# Fitting a helical minibinder to GDP-mannose pyrophosphatase

The starting design is a 94-residue minibinder that rests its first and third helices against GDP-mannose pyrophosphatase from Nitrospiraceae. Every structure and binding outcome here is computed, not measured.

Target: MTQRKEPIYSETVFETPWFAVQKEQFPDSPELRGEPYFCITCSDAVLVLARTEKSQWILVRQFRPAMREWTLEFPAGSIDPDESPQEAAARELFEETGFVCRSLQPMGMGRIMASRHPACGYAFFGEGASRSEDFEVLDHTEVVLVTTADLKKLVAGGQFQQLAGLALLVMAEWNLHRAIVREA

Starting design: MSRELSLREQARRLRRRMYRAFRAFLRRLRKLAKDGGSPGEIEEAMEAFEEVFARFDEAADSFEDEEFREYLRNKIARFRRRFRSAFRSAMARR

Both helices meet the target's hydrophobic P17–W18–F19 patch. Helix 1 also lays arginines along the target's acidic D80–E83 loop, while helix 3 reaches toward target E95 and E136. Below, residues not labelled as the target's belong to the binder.

## The arginine-rich face

The first variant combines R16D and S89N. R16 forms salt bridges with target E83 and E87, while S89 grazes target D134. From what the model says, the pair likely diminishes binding. No reliable placement emerges, though aspartate would plausibly repel these glutamates.

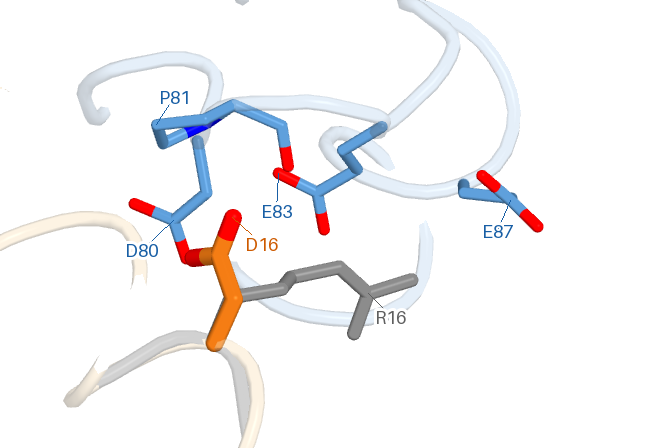
R16D overlaid on the earlier pose, with the old side chain gray, the new one orange, and target D80, P81, E83 and E87 blue. In every panel, a dashed line is a polar contact in that particular model; only those that persist from model to model count as bonds in the text.

Next come L7K and R82N. L7 brushes target E15; R82 hydrogen-bonds to the target's E95 backbone and leans on target F135. With these swaps, the binder's predicted hold loosens. Its position becomes uncertain, perhaps because asparagine lacks arginine's reach.

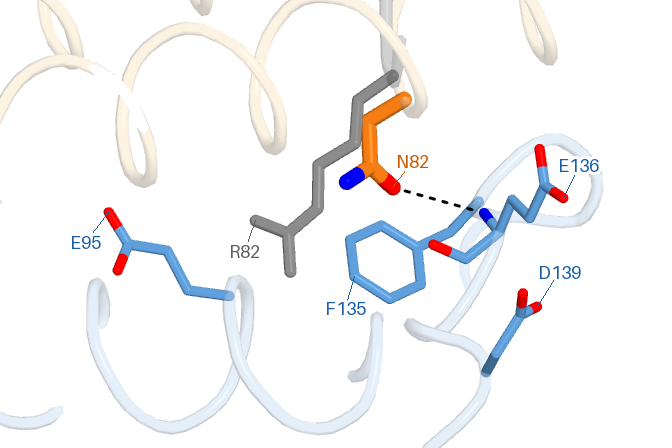
R82N with target E95, F135, E136 and D139.

R8Y, R17D and Y19T arrive together. R8 lies on the hydrophobic patch and hydrogen-bonds to target S43, R17 has no lasting partner, and Y19 touches target R91 and E95. Following these swaps, the binder is expected to bind far more tightly, and it becomes the current lead.

The binder shifts on the target. Y8 stays on the patch and adds target A20, while T19 hydrogen-bonds to the target's P81 backbone. An aromatic ring may suit the patch, and a small polar residue may let the helix settle against the acidic loop, but their contributions cannot be separated.

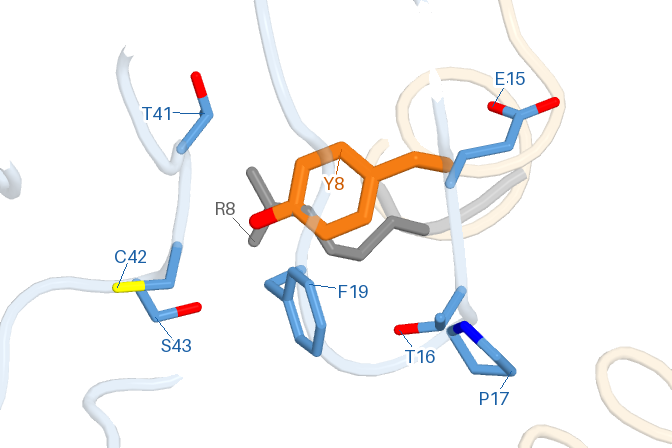
R8Y with target E15, T16, P17, F19, T41, C42 and S43.

## Along helix 1

The next variant carries L7F, R12K and R23M. In the shifted pose, L7 makes a backbone hydrogen bond to target E15, R12 rests on target P81, and R23 pairs with target D82 and E87. Where these swaps are made, predicted affinity slips sharply. The model finds no convincing arrangement; removing a positive charge beside two acids is one possible cause.

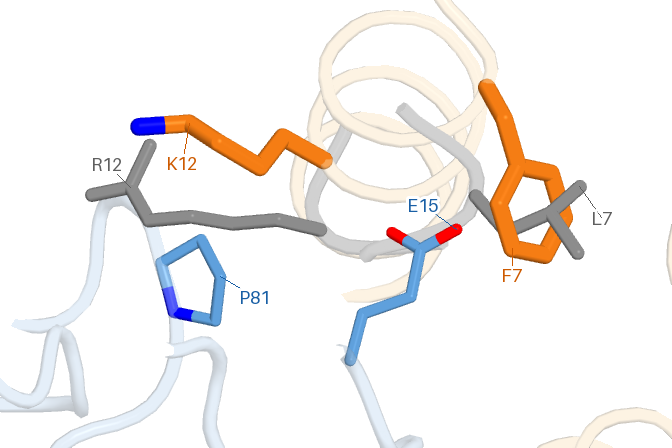
R12K and L7F overlaid on the earlier pose, with target E15 and P81.

L7Y and E67K change the leucine bonded to target E15 and a glutamate lying against target P17. Per the model, they probably impair recognition severely. No dependable pose shows why, though tyrosine may crowd the start of the helix.

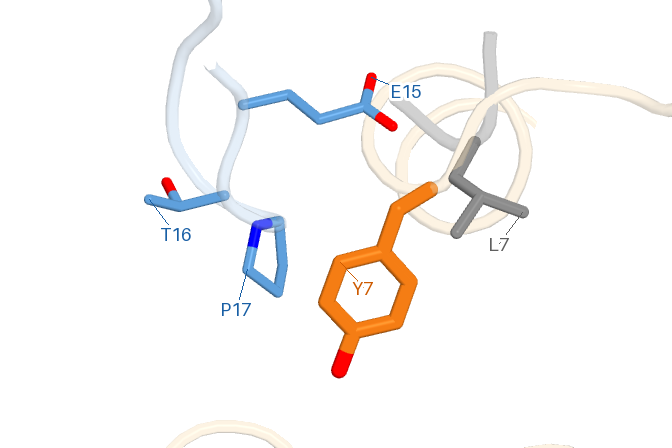
L7Y with target E15, T16 and P17.

R15L and R23K replace one arginine paired with target D80 and another paired with target D82 and E87. The model says this likely enhances binding, so both swaps join the current lead. L15 gives up its salt bridge but stays against target P81, while K23 keeps the bridge to target E87 and a hydrogen bond to the target's D82 backbone. Covering the proline may matter more than charge at position 15.

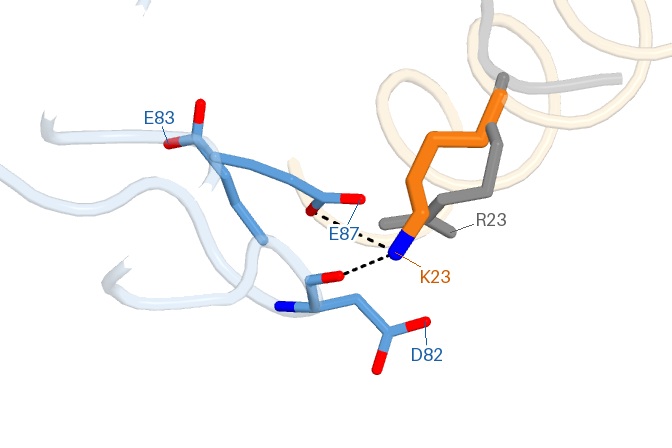
R23K with target D82, E83 and E87.

## Helix 3 and the hydrophobic patch

F68V, Y71L and R78E all alter helix 3. The two rings cover target T16, P17 and W18 between them, and R78 pairs with target D80 beside target E95. With these swaps, the modelled hold loosens greatly. Placement is unresolved, but smaller side chains could uncover the patch, and glutamate could repel nearby acids.

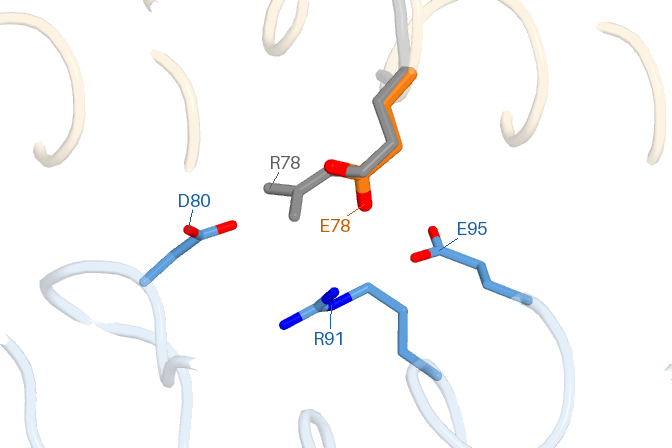
R78E overlaid on the earlier pose, with target D80, R91 and E95.

S6T, E67V and S85I follow. S6 hydrogen-bonds to target E15, E67 touches target P17, and S85 hardly reaches target D134. After these swaps, the binder is predicted to bind more tightly, and all three enter the current lead. T6 keeps the hydrogen bond and adds target T12, V67 adds target W18, and I85 lies against target F94 and D134. Each branched side chain plausibly buries more nonpolar surface.

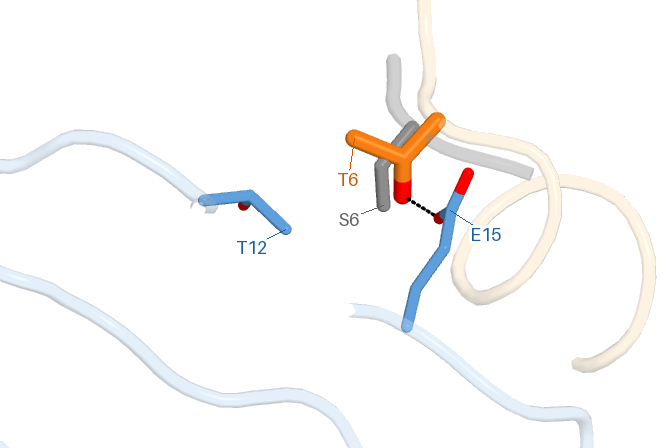
S6T with target T12 and E15.

Another variant combines Y71M, K75Y and R81K. Y71 covers target P17 and W18, K75 pairs with target D80, and R81 holds target E136 by side chain and backbone. Here computed affinity slips. M71 keeps the same neighbours, but Y75 trades a salt bridge for a hydrogen bond and K81 loses the backbone bond, suggesting weaker polar anchoring.

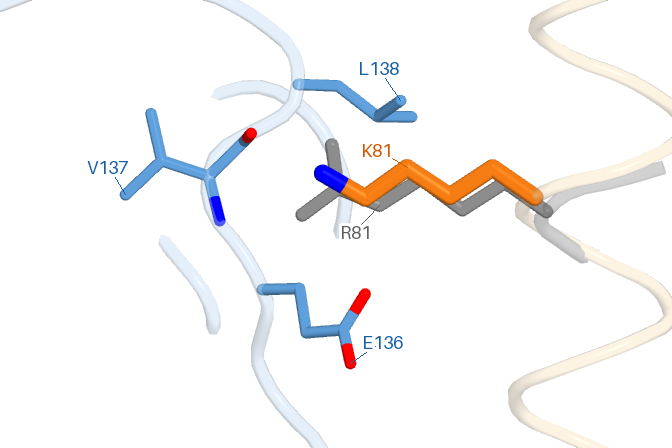
R81K with target E136, V137 and L138.

T6G, L7Q and F68Y border the patch, where T6 and L7 bond to target E15 and F68 covers target T16 and P17. Per the model, they probably impair recognition. Y68 gains a hydrogen bond to the target's T16 backbone, but positions 6 and 7 lose theirs, and Y8 leaves target F19 and A20. Flexible glycine may unsettle this end of the binder.

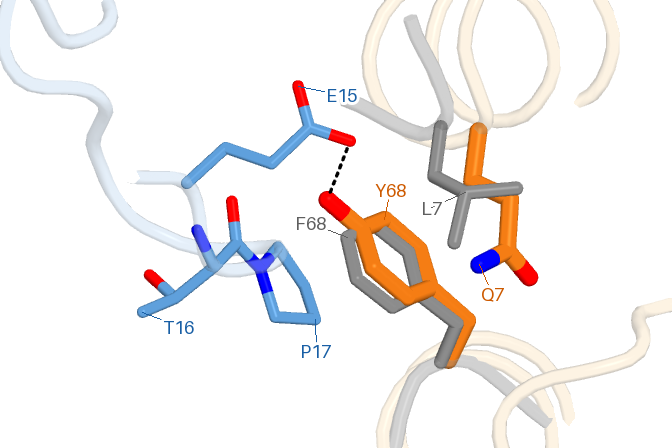
F68Y and L7Q with target E15, T16 and P17.

## The acidic surface and its flanks

R12F and R78K alter residues touching target P81 and salt-bridging to target E95, respectively. Going by the model, they likely diminish binding substantially. Without a trustworthy pose, the contacts offer no explanation.

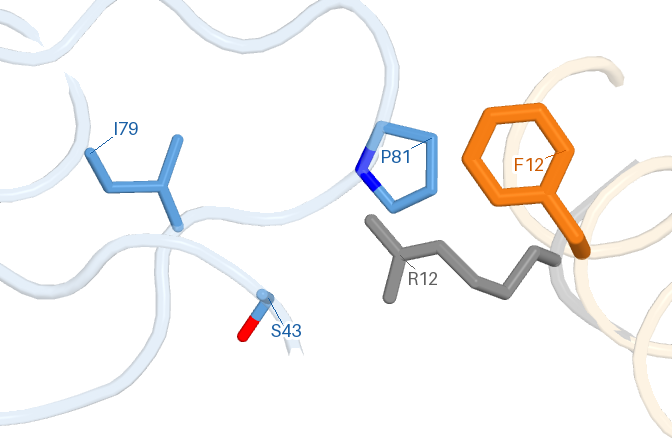
R12F overlaid on the earlier pose, with target S43, I79 and P81.

F68Y, K75R and R78K change the ring over target T16 and P17 and the partners of target D80 and E95. With them, the predicted hold loosens. R75 keeps its bridge but approaches the positive target R91, and K78 scarcely reaches target E95, suggesting lysine is too short. Y68 again bonds to the target's backbone while contacts at positions 6–8 are lost.

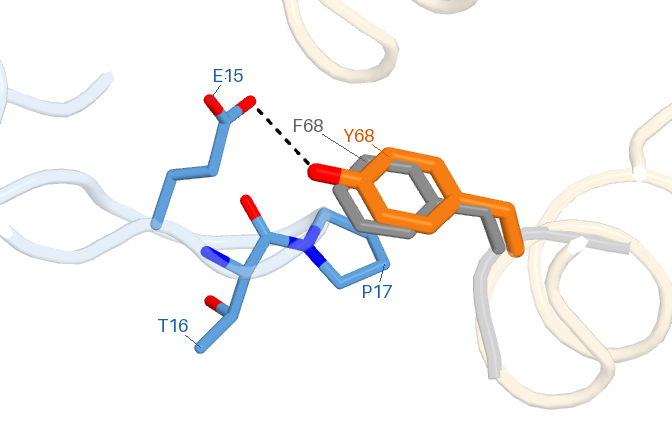
F68Y with target E15, T16 and P17.

L15M and A24R replace the leucine on target P81 and an alanine with no stable contact. Following these swaps, the binder is expected to bind about as tightly as the current lead, which stays. M15 touches target D80 and P81, and R24 finds no partner. Either nonpolar side chain seems adequate at position 15.

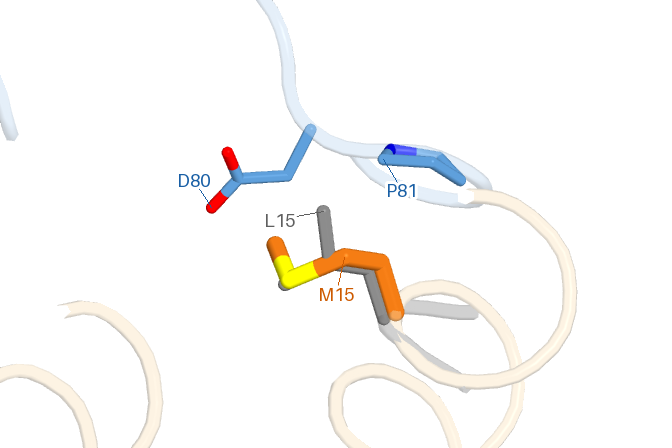
L15M with target D80 and P81.

## The aromatic contacts

F68M, R78K and R88S affect the ring on target T16 and P17, the bridge to target E95, and a glancing contact with target D134. Where they are made, modelled affinity drops steeply. M68 touches only target P17, K78 loses the bridge, and S88 has no steady partner. Reduced packing may compound the missing charge pair.

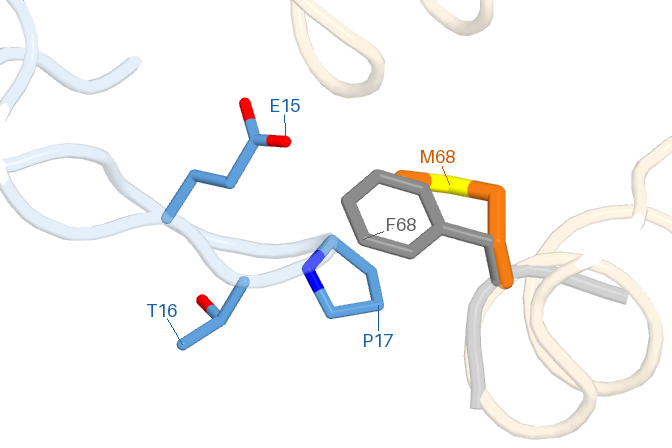
F68M with target E15, T16 and P17.

Y8F, Y71D and R81F replace both tyrosines on the patch and the arginine holding target E136. Per the model, they probably impair recognition greatly. F8 still covers the patch, D71 hydrogen-bonds to target W18 instead of packing against it, and F81 moves to target F94 and L138. The bridges to target E136 and D80 vanish, which, together with a charge on the patch, may explain the decline.

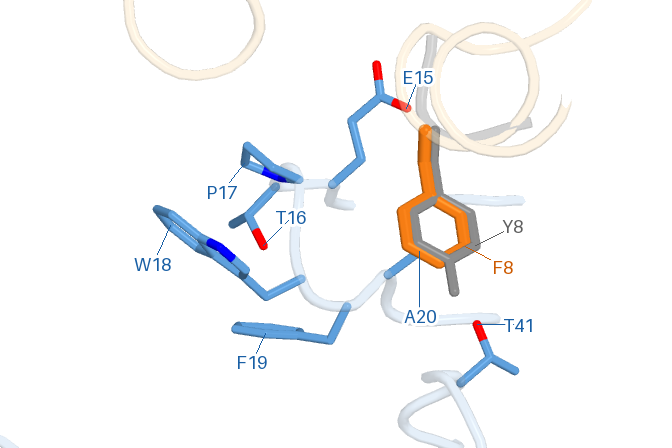
Y8F with target E15, T16, P17, W18, F19, A20 and T41.

## The whole interface

The best design carries S6T, R8Y, R15L, R17D, Y19T, R23K, E67V and S85I. It has a confidently modelled interface and is predicted to bind far better than the start.

Final design: MSRELTLYEQARRLLRDMTRAFKAFLRRLRKLAKDGGSPGEIEEAMEAFEEVFARFDEAADSFEDEVFREYLRNKIARFRRRFRIAFRSAMARR

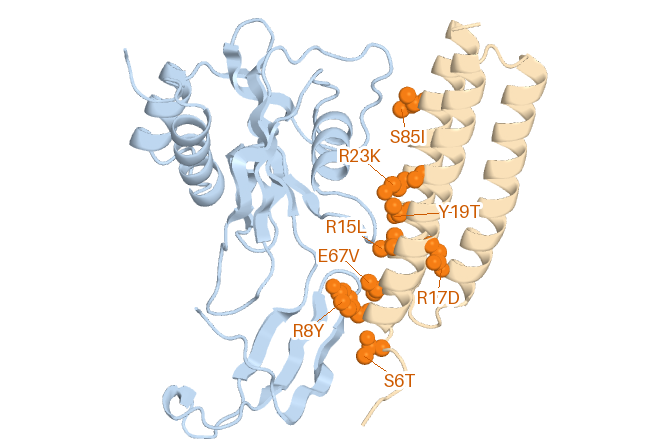
The final complex, with the target pale blue, the binder pale orange, and side chains that differ from the start as orange spheres.

Because swaps come in groups, preferences at single positions are inferences. On the hydrophobic patch, the predictions favor aromatic Y8, F68 and Y71 beside nonpolar V67, with T6 and the L7 backbone bonding to target E15. Along the acidic loop, they favor R12 and leucine or methionine at 15 over target P81, supported by R16 and a small polar T19. Positive R20, K23, K75, R78 and R81 meet target D82, E87, D80, E95 and E136, respectively, while nonpolar I85 covers target F94.

The predictions argue against acids at 16, 71 or 78, lysine at 78, replacing L7, R12 or F68, and giving up the salt bridges at 75 and 81.